The target was the phosphatase domain of Dictyostelium discoideum PTEN: RRYQKNGYDLDLAYITDNIVAMGFPSEKVEGVFRNPMKDVQRFLDQYHKDHFKVYNLCSERVYDHSKFYGRVGYYPFDDHNAPQFEMIDAFCRDVDAWMKEDSKNIAVIHCKAGKGRTGLMICCWLMYCGMWKNTEDSLRFYAALRTYNQKGVTIPSQIRYVGYFGRSIRES

The starting design was a 67-residue minibinder: LTKEQKQWLKERYEAMMEGAQKQADWRVADGKMTEKEKKQYLKDALKRIKQEIKDLAAEFEAENAAQ

Predicted structure:
């Protein structure tokens, strides 16, 4: 799902007012370029200046954190896997702390394509913060906001770990 | 608009409305928004969501006409 407004054409979607999912912000131009780093920076500075923190979930690609003023959380895991449970918890605690600093703050989460791995972490956050209580509902909501084809988080182990994390919250 | 496009727009509208409601409820529960502010937020969100659905519908119509 792309953001195509006001001169922007980005692989980016608001899941809630304060949670953004996007594809990898790349400086590379040839053939694989989907989210130009300069355009992402301009978008975030125009609409969320001083109120955004970016969360990179990619194990396979990185960028200099100064691109986003050092406000980058790095929680990498492989595309084919679910992360360790402790990483999901650390991610959620990081987002929670950032959100509590200012009511205007947003979290911008990406992996490579900005769908599966990003969706796992976002769904876990939605349950962690209490906006959603049910795993299936959080997954369905994410897919509706992020995709045209309802294929948000599709890898079985990733779906299972969203469920495991949701259960751990309810039992704690 | 095709039947599939209409269904997709309906589902997205419903998701966006649910998201706005959940967000507002969460902010009230966290002490970041009053009930009066929540009412105004939801009124503004409804207006914004309706416009987004209209824009998406226009995009689908343009795509259909290009075929």
């Amino acid at each position: 799902r792309r953001y195509q407004k006001n001169g922007y054409d980005l692989d980016l979607a608001y899941i809630t007012d304060n949670i953004v999912a996007m594809g990898f912000p790349s400086e590379k131009v040839e053939g694989v370029f989907r989210n130009p780093m300069k355009d992402v920076q301009r978008f975030l500075d125009q609409y969320h200046k001083d109120h955004f923190k970016v969360y990179n979930l990619c194990s396979e690609r990185v960028y200099d954190h100064s691109k986003f003023y050092g406000r980058v959380g790095y929680y990498p895991f492989d595309d084919h896997n679910a992360p360790q449970f402790e990483m999901i918890d650390a991610f959620c605690r990081d987002v929670d702390a950032w959100m509590k600093e200012d009511s205007k703050n947003i979290a911008v989460i990406h992996c490579k394509a900005g769908k599966g791995r990003t969706g796992l972490m976002i769904c876990c956050w939605l349950m962690y913060c209490g906006m959603w209580k049910n795993t299936e509902d959080s997954l369905r909501f994410y897919a509706a906001l992020r995709t045209y084809n309802q294929k948000g988080v599709t890898i079985p182990s990733q779906i299972r770990y969203v469920g495991y994390f949701g259960r751990s919250i309810r039992e704690s | 608009l095709t039947k599939e496009q209409k269904q997709w727009l309906k589902e997205r509208y419903e998701a966006m409305m649910e998201g706005a409601q959940k967000q507002a409820d969460w902010r009230v529960a966290d002490g970041k928004m009053t009930e009066k502010e929540k009412k105004q937020y939801l009124k503004d969100a409804l207006k914004r969501i309706k416009q987004e659905i209209k824009d998406l519908a226009a995009e689908f119509e343009a795509e259909n006409a290009a075929q």

The site consisted mostly of loops. The binder's first helix ran from target Tyr148 and Gln150, past the hydrophobic target residues Phe141, Leu145, Trp132 and Met131, to target Thr16 and Asp17. Its second helix also reached target Asp17 and Tyr148. All structures and changes in binding described here were predicted, not measured. Residues not labelled as the target's belong to the binder.

## Mutant 1

Trp8 to Ile was paired with Glu52 to Asp. Trp8 had rested on target Tyr148 and hydrogen-bonded to its backbone, while Glu52 had grazed target Lys5. The mutant was predicted to bind more strongly and became the working design. Ile8 made little contact, but Asp52 formed a salt bridge with target Arg1, and Leu56 and Glu59 engaged target Tyr148, perhaps compensating for the missing ring.

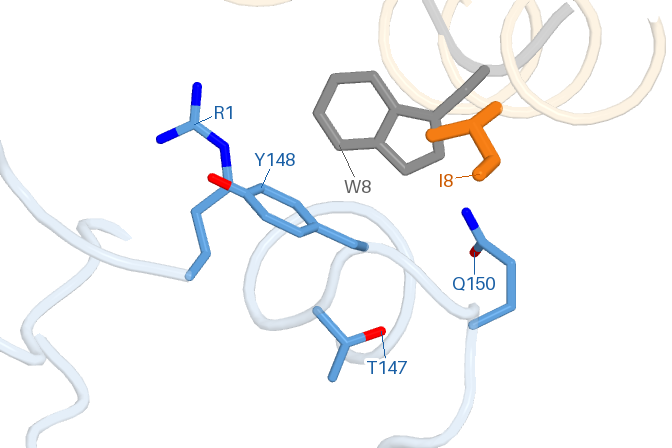
Trp8 to Ile, with the old side chain gray, the new one orange, and target residues including Tyr148 and Gln150 blue. Here and below, any dashes link polar atoms that lie close in one sampled model; only those that persist from model to model count as bonds in the text.

## Mutant 2

Glu11 to Leu, Ala15 to Ile and Trp26 to Ile all lay in the first helix. Glu11 and Ala15 had made only glancing contacts, whereas Trp26 had lain against target Cys129 and Met131. The computed verdict was slightly unfavorable. Ile15 reached target Arg140 and Phe141, and Ile26 met target Gly130 and Met131, but several hydrogen bonds to the target backbone disappeared, possibly outweighing that packing.

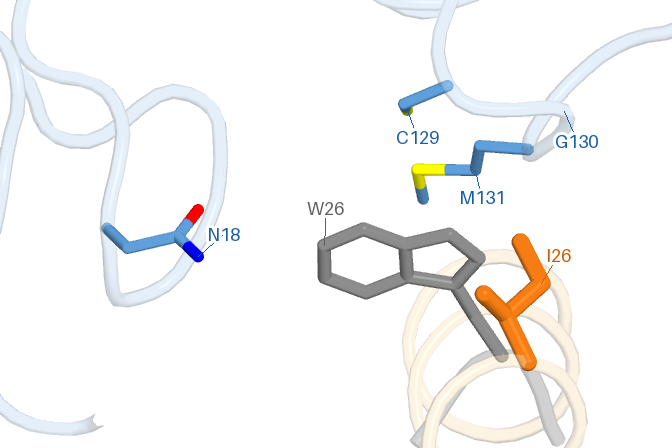
Trp26 to Ile, beside target Cys129, Gly130 and Met131.

## Mutant 3

Met16 to Val accompanied Gln23 to Trp. Met16 had touched target Leu145, and Gln23 target Met131 and the backbone of target Asp17. Modeling suggested a large loss of affinity. Val16 kept its contact and Trp23 pressed against target Thr16, Asn18 and Met131, but the binder shifted, perhaps to accommodate the bulky ring.

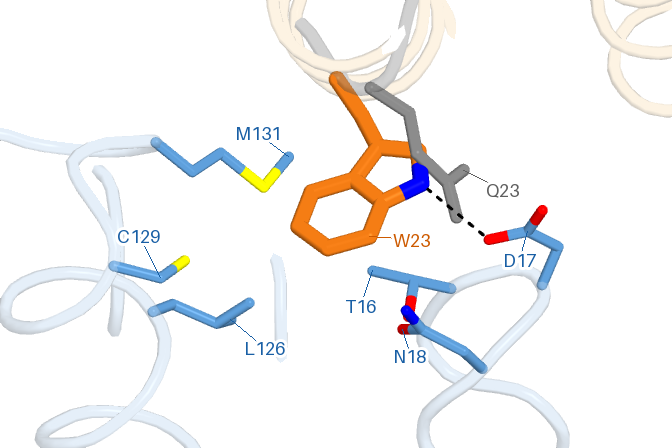
Gln23 to Trp, among target Thr16, Asp17, Asn18 and Met131.

## Mutant 4

Trp26 to Val and Arg27 to His replaced a ring lying on target Cys129 and Met131 and a salt bridge to target Asp17. Predicted binding was stronger, and both substitutions were kept. Val26 still touched target Met131, His27 hydrogen-bonded to target Asp17, and Lys32 in the binder's loop reached target Met99 and Ser103. A large ring at position 26 therefore seemed dispensable.

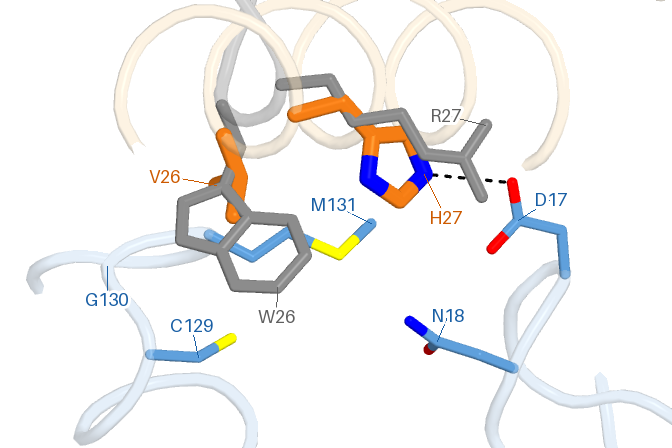
Trp26 to Val and Arg27 to His, near target Asp17, Cys129 and Met131.

## Mutant 5

Glu18 to Gln, Gln23 to Met and Val26 to Met came together. Glu18 had touched target Trp132, Gln23 had hydrogen-bonded to target Thr16 and Asp17, and Val26 had touched target Met131. The prediction was slightly favorable, and all three were carried forward. Gln18 stayed on target Trp132, both methionines settled against target Met131, and Lys22 bonded to that residue's backbone. Flexible hydrophobic packing may have offset the lost polar contacts.

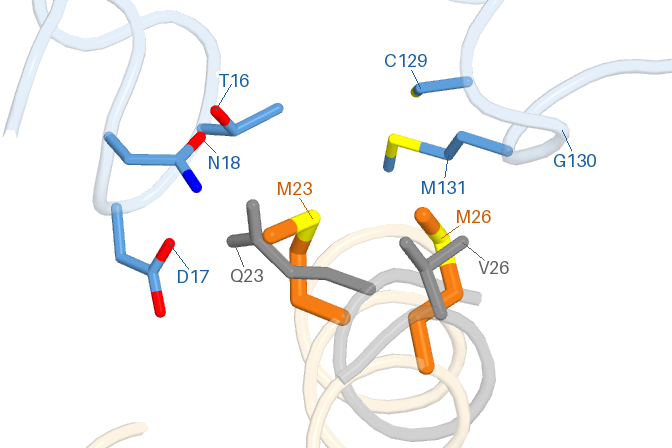
Gln23 to Met and Val26 to Met, with target Thr16, Cys129 and Met131.

## Mutant 6

Met23 to Ser was combined with Tyr41 to Lys. Met23 had sat against target Thr16 and Met131, while Tyr41, on the second helix, had leaned on and hydrogen-bonded to target Asp17. In the model, affinity fell steeply. Ser23 formed a hydrogen bond and Lys41 a salt bridge with target Asp17, apparently a poor exchange for the packing lost at both positions.

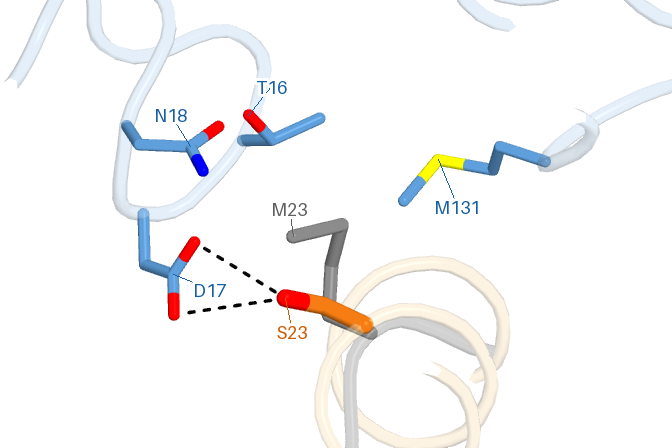
Met23 to Ser, near target Thr16, Asp17 and Met131.

## Mutant 7

Met23 to His, again with Tyr41 to Lys, altered the same contacts with target Thr16, Met131 and Asp17. This mutant was expected to bind far less strongly than the working design. It could not be placed reliably on the target, so no contacts explained the loss. Because Lys41 was shared with mutant 6, neither result could be pinned on position 23 alone.

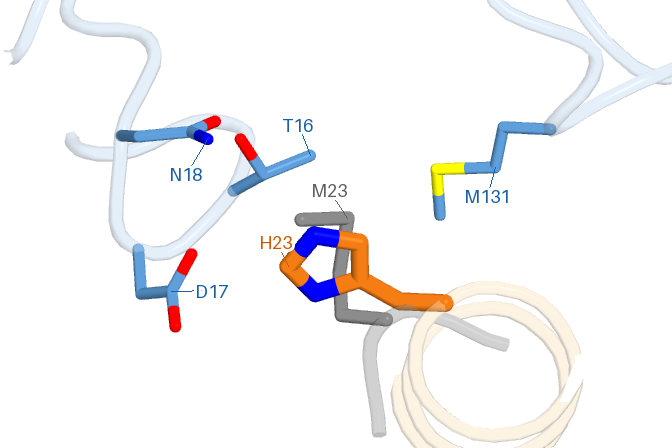
Met23 to His, near target Thr16, Asp17 and Met131.

## Mutant 8

Met23 to Gln and His27 to Arg were joined by Glu59 to Asp. Met23 had touched target Thr16 and Met131, His27 target Asp17, and Glu59 target Arg1 and Tyr148. The modelled effect on binding was unfavorable. Gln23 hydrogen-bonded to target Asp17 and Asn18, and Arg27 paired with target Asp17. However, the shorter Asp59 scarcely reached its partners and Lys22 lost its backbone bond, either of which may have mattered.

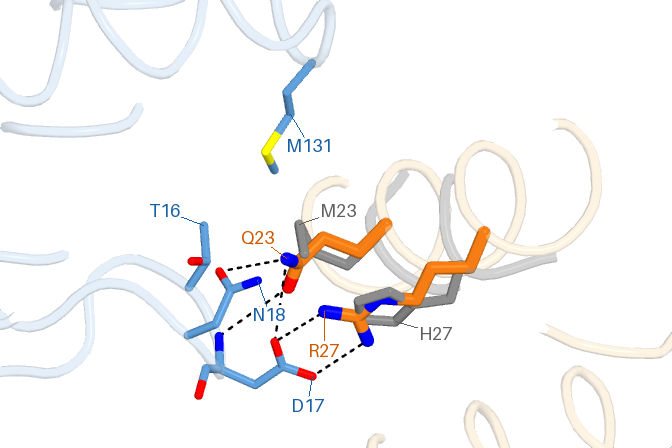
Met23 to Gln and His27 to Arg, with target Thr16, Asp17, Asn18 and Met131.

## Mutant 9

His27 to Arg came with Ile49 to Ala. His27 had hydrogen-bonded to target Asp17, while Ile49, on the second helix, had no lasting target contact. Modeling indicated a gain in affinity, and both entered the working design. Arg27 restored the salt bridge to target Asp17, a plausible contribution, although Ala49 might have acted indirectly from outside the interface.

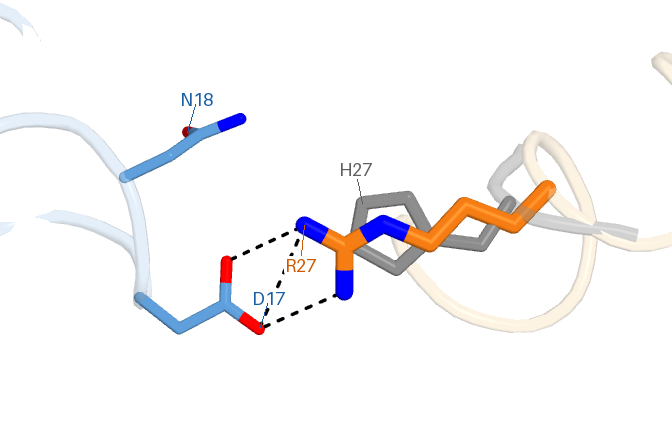
His27 to Arg, beside target Asp17 and Asn18.

## Mutant 10

Lys22 to Tyr and Met23 to Tyr changed neighbors that together had covered target Thr16, Met131 and Trp132. Computed binding was far weaker. No trustworthy arrangement of the complex emerged, so crowding by the rings remained a conjecture, though one consistent with mutant 3.

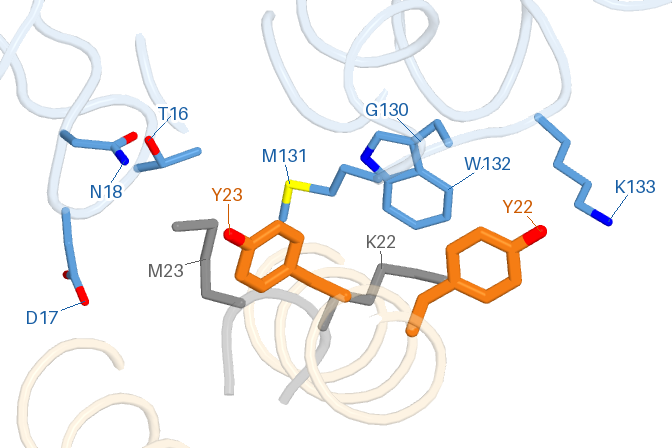
Lys22 to Tyr and Met23 to Tyr, near target Thr16, Met131 and Trp132.

## Mutant 11

Arg12 to Lys was paired with Lys32 to Arg. Arg12 had hydrogen-bonded to the backbone of target Ala144 and Leu145, and Lys32 by now had no stable partner. The predicted verdict was neutral, and the working design stood. Both new side chains only brushed the target, and Asp52 switched from target Arg1 to target Lys5. The contacts did not explain why losing the backbone bonds cost so little.

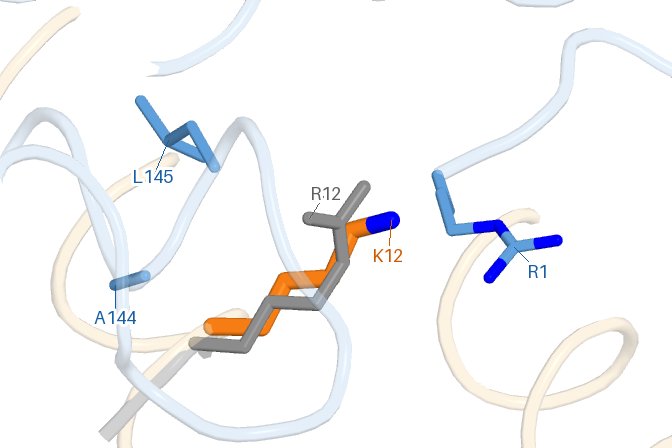
Arg12 to Lys, with target Arg1, Ala144 and Leu145.

## Mutant 12

Met23 to Gln and Glu59 to Asp revisited the packing on target Thr16 and Met131 and the polar links to target Arg1 and Tyr148. The binder retained its modelled affinity, and neither was adopted. Gln23 touched target Met131 and hydrogen-bonded to target Asn18, while Asp59 disengaged. This sequence differed from mutant 8 only by Ala49 yet fared better, suggesting a benefit from alanine that direct contacts could not explain.

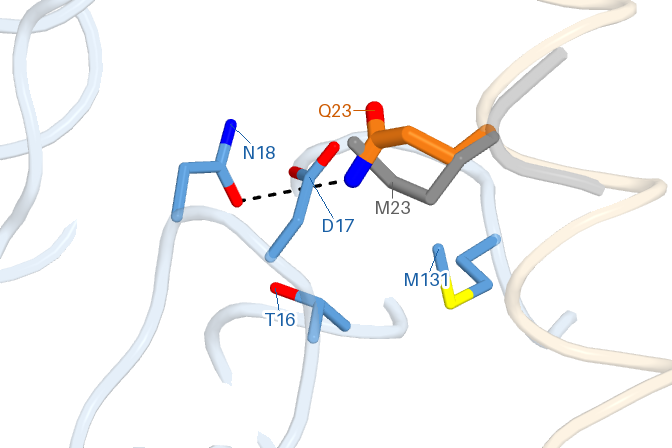
Met23 to Gln, near target Thr16, Asn18 and Met131.

## Mutant 13

Ile8 to Val and Glu11 to Leu both concerned target Gln150, which Ile8 had touched and Glu11 had held by a hydrogen bond. The mutant was predicted to bind about as strongly as the working design, which stayed unchanged. Val8 made faint contact and Leu11 lay against target Gln150, so packing may have stood in for the hydrogen bond.

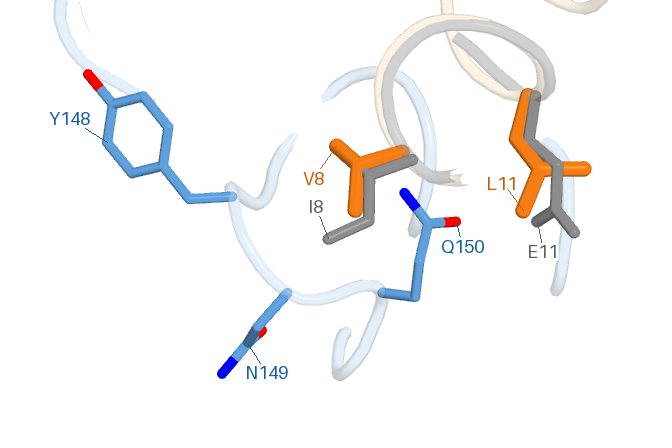
Ile8 to Val and Glu11 to Leu, beside target Tyr148, Asn149 and Gln150.

## Mutant 14

Met26 to Ile accompanied Leu56 to Trp. Met26 had rested on target Met131, and Leu56 on target Arg1 and Tyr148. The computed result was unfavorable. Ile26 touched target Gly130 and Met131, and Trp56 target Thr147 and Tyr148, but Asp52 lost its salt bridge to target Arg1. The larger ring may have disturbed that corner, although Ile26 could also have contributed.

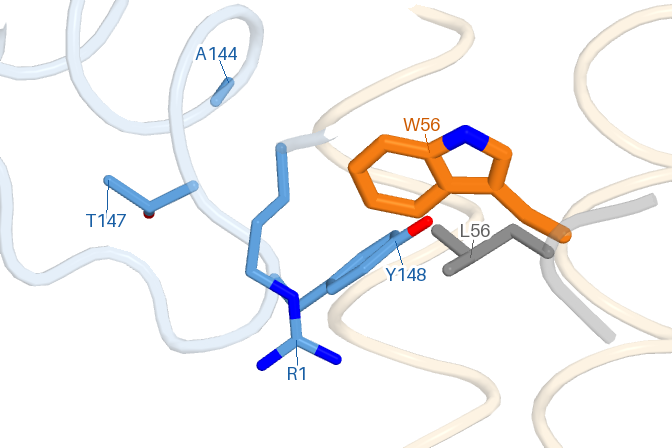
Leu56 to Trp, with target Arg1, Thr147 and Tyr148.

## Mutant 15

Glu11 to Phe and Met16 to Val changed a hydrogen-bonding partner of target Gln150 and a light contact with target Leu145. Modeling suggested a slight loss of affinity. Phe11 lay against target Arg140 and Gln150, and Val16 remained marginal. Polar links from Arg12 and Glu59 were lost, which might account for the small decline.

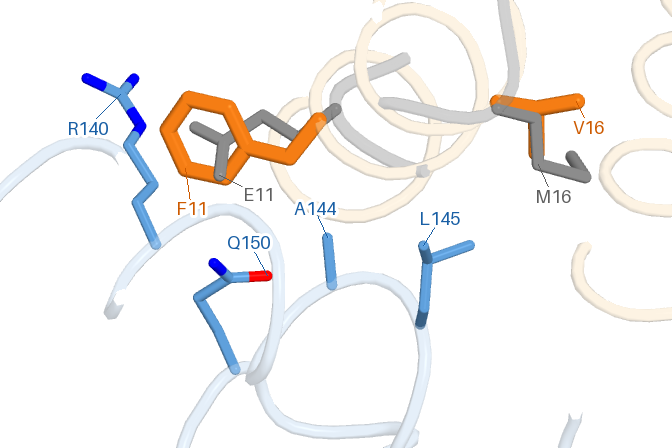
Glu11 to Phe and Met16 to Val, near target Arg140, Leu145 and Gln150.

## Mutant 16

Lys22 to Leu was combined with Glu59 to Tyr. Lys22 had lain across target Met131 and Trp132, bonding to the former's backbone, and Glu59 had engaged target Arg1 and Tyr148. Predicted binding was about equally strong, and neither substitution was kept. Leu22 still covered target Met131 and Trp132, and Tyr59 rested on target Tyr148, so nonpolar contact seemed sufficient here.

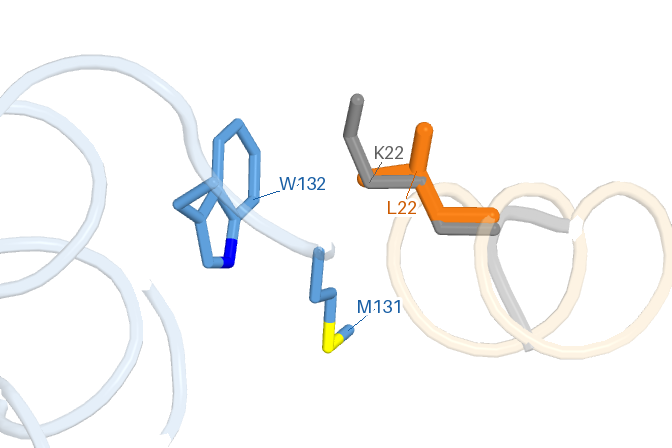
Lys22 to Leu, beside target Met131 and Trp132.

## What the predictions favored

The best design overall was mutant 9, predicted to bind far better than the start: LTKEQKQILKERYEAMMQGAQKMADMRVADGKMTEKEKKQYLKDALKRAKQDIKDLAAEFEAENAAQ

It carried Ile8, Gln18, Met23, Met26, Ala49 and Asp52, with position 27 back at its original arginine.

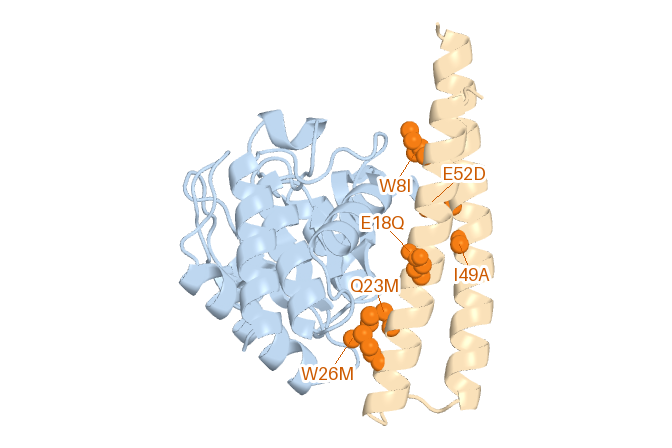
The whole final complex, with the target pale blue, the binder pale orange, and side chains differing from the start as orange spheres.

Substitutions always came in groups, so preferences at single positions remained inferences. The predictions favored flexible, unbranched side chains around target Thr16 and Met131, namely Met23 (or Gln) and Met26, with an aliphatic chain at 22 covering target Trp132. Target Asp17 was best served by positively charged Arg27 and by Tyr41, which offered both a ring and a hydrogen bond. Further along, small Ala15 fitted against target Phe141 and Leu145, while acidic Asp52 and medium-sized, hydrophobic Leu56 occupied the corner formed by target Arg1 and Tyr148. Away from the interface, Ala49 appeared preferable to Ile.

Positions 8, 11, 12 and 59 contacted the target but tolerated some change. The combinations to avoid, given their large predicted losses, were those that put an aromatic ring at 23 or gave up the packing of Met23 and Tyr41 together.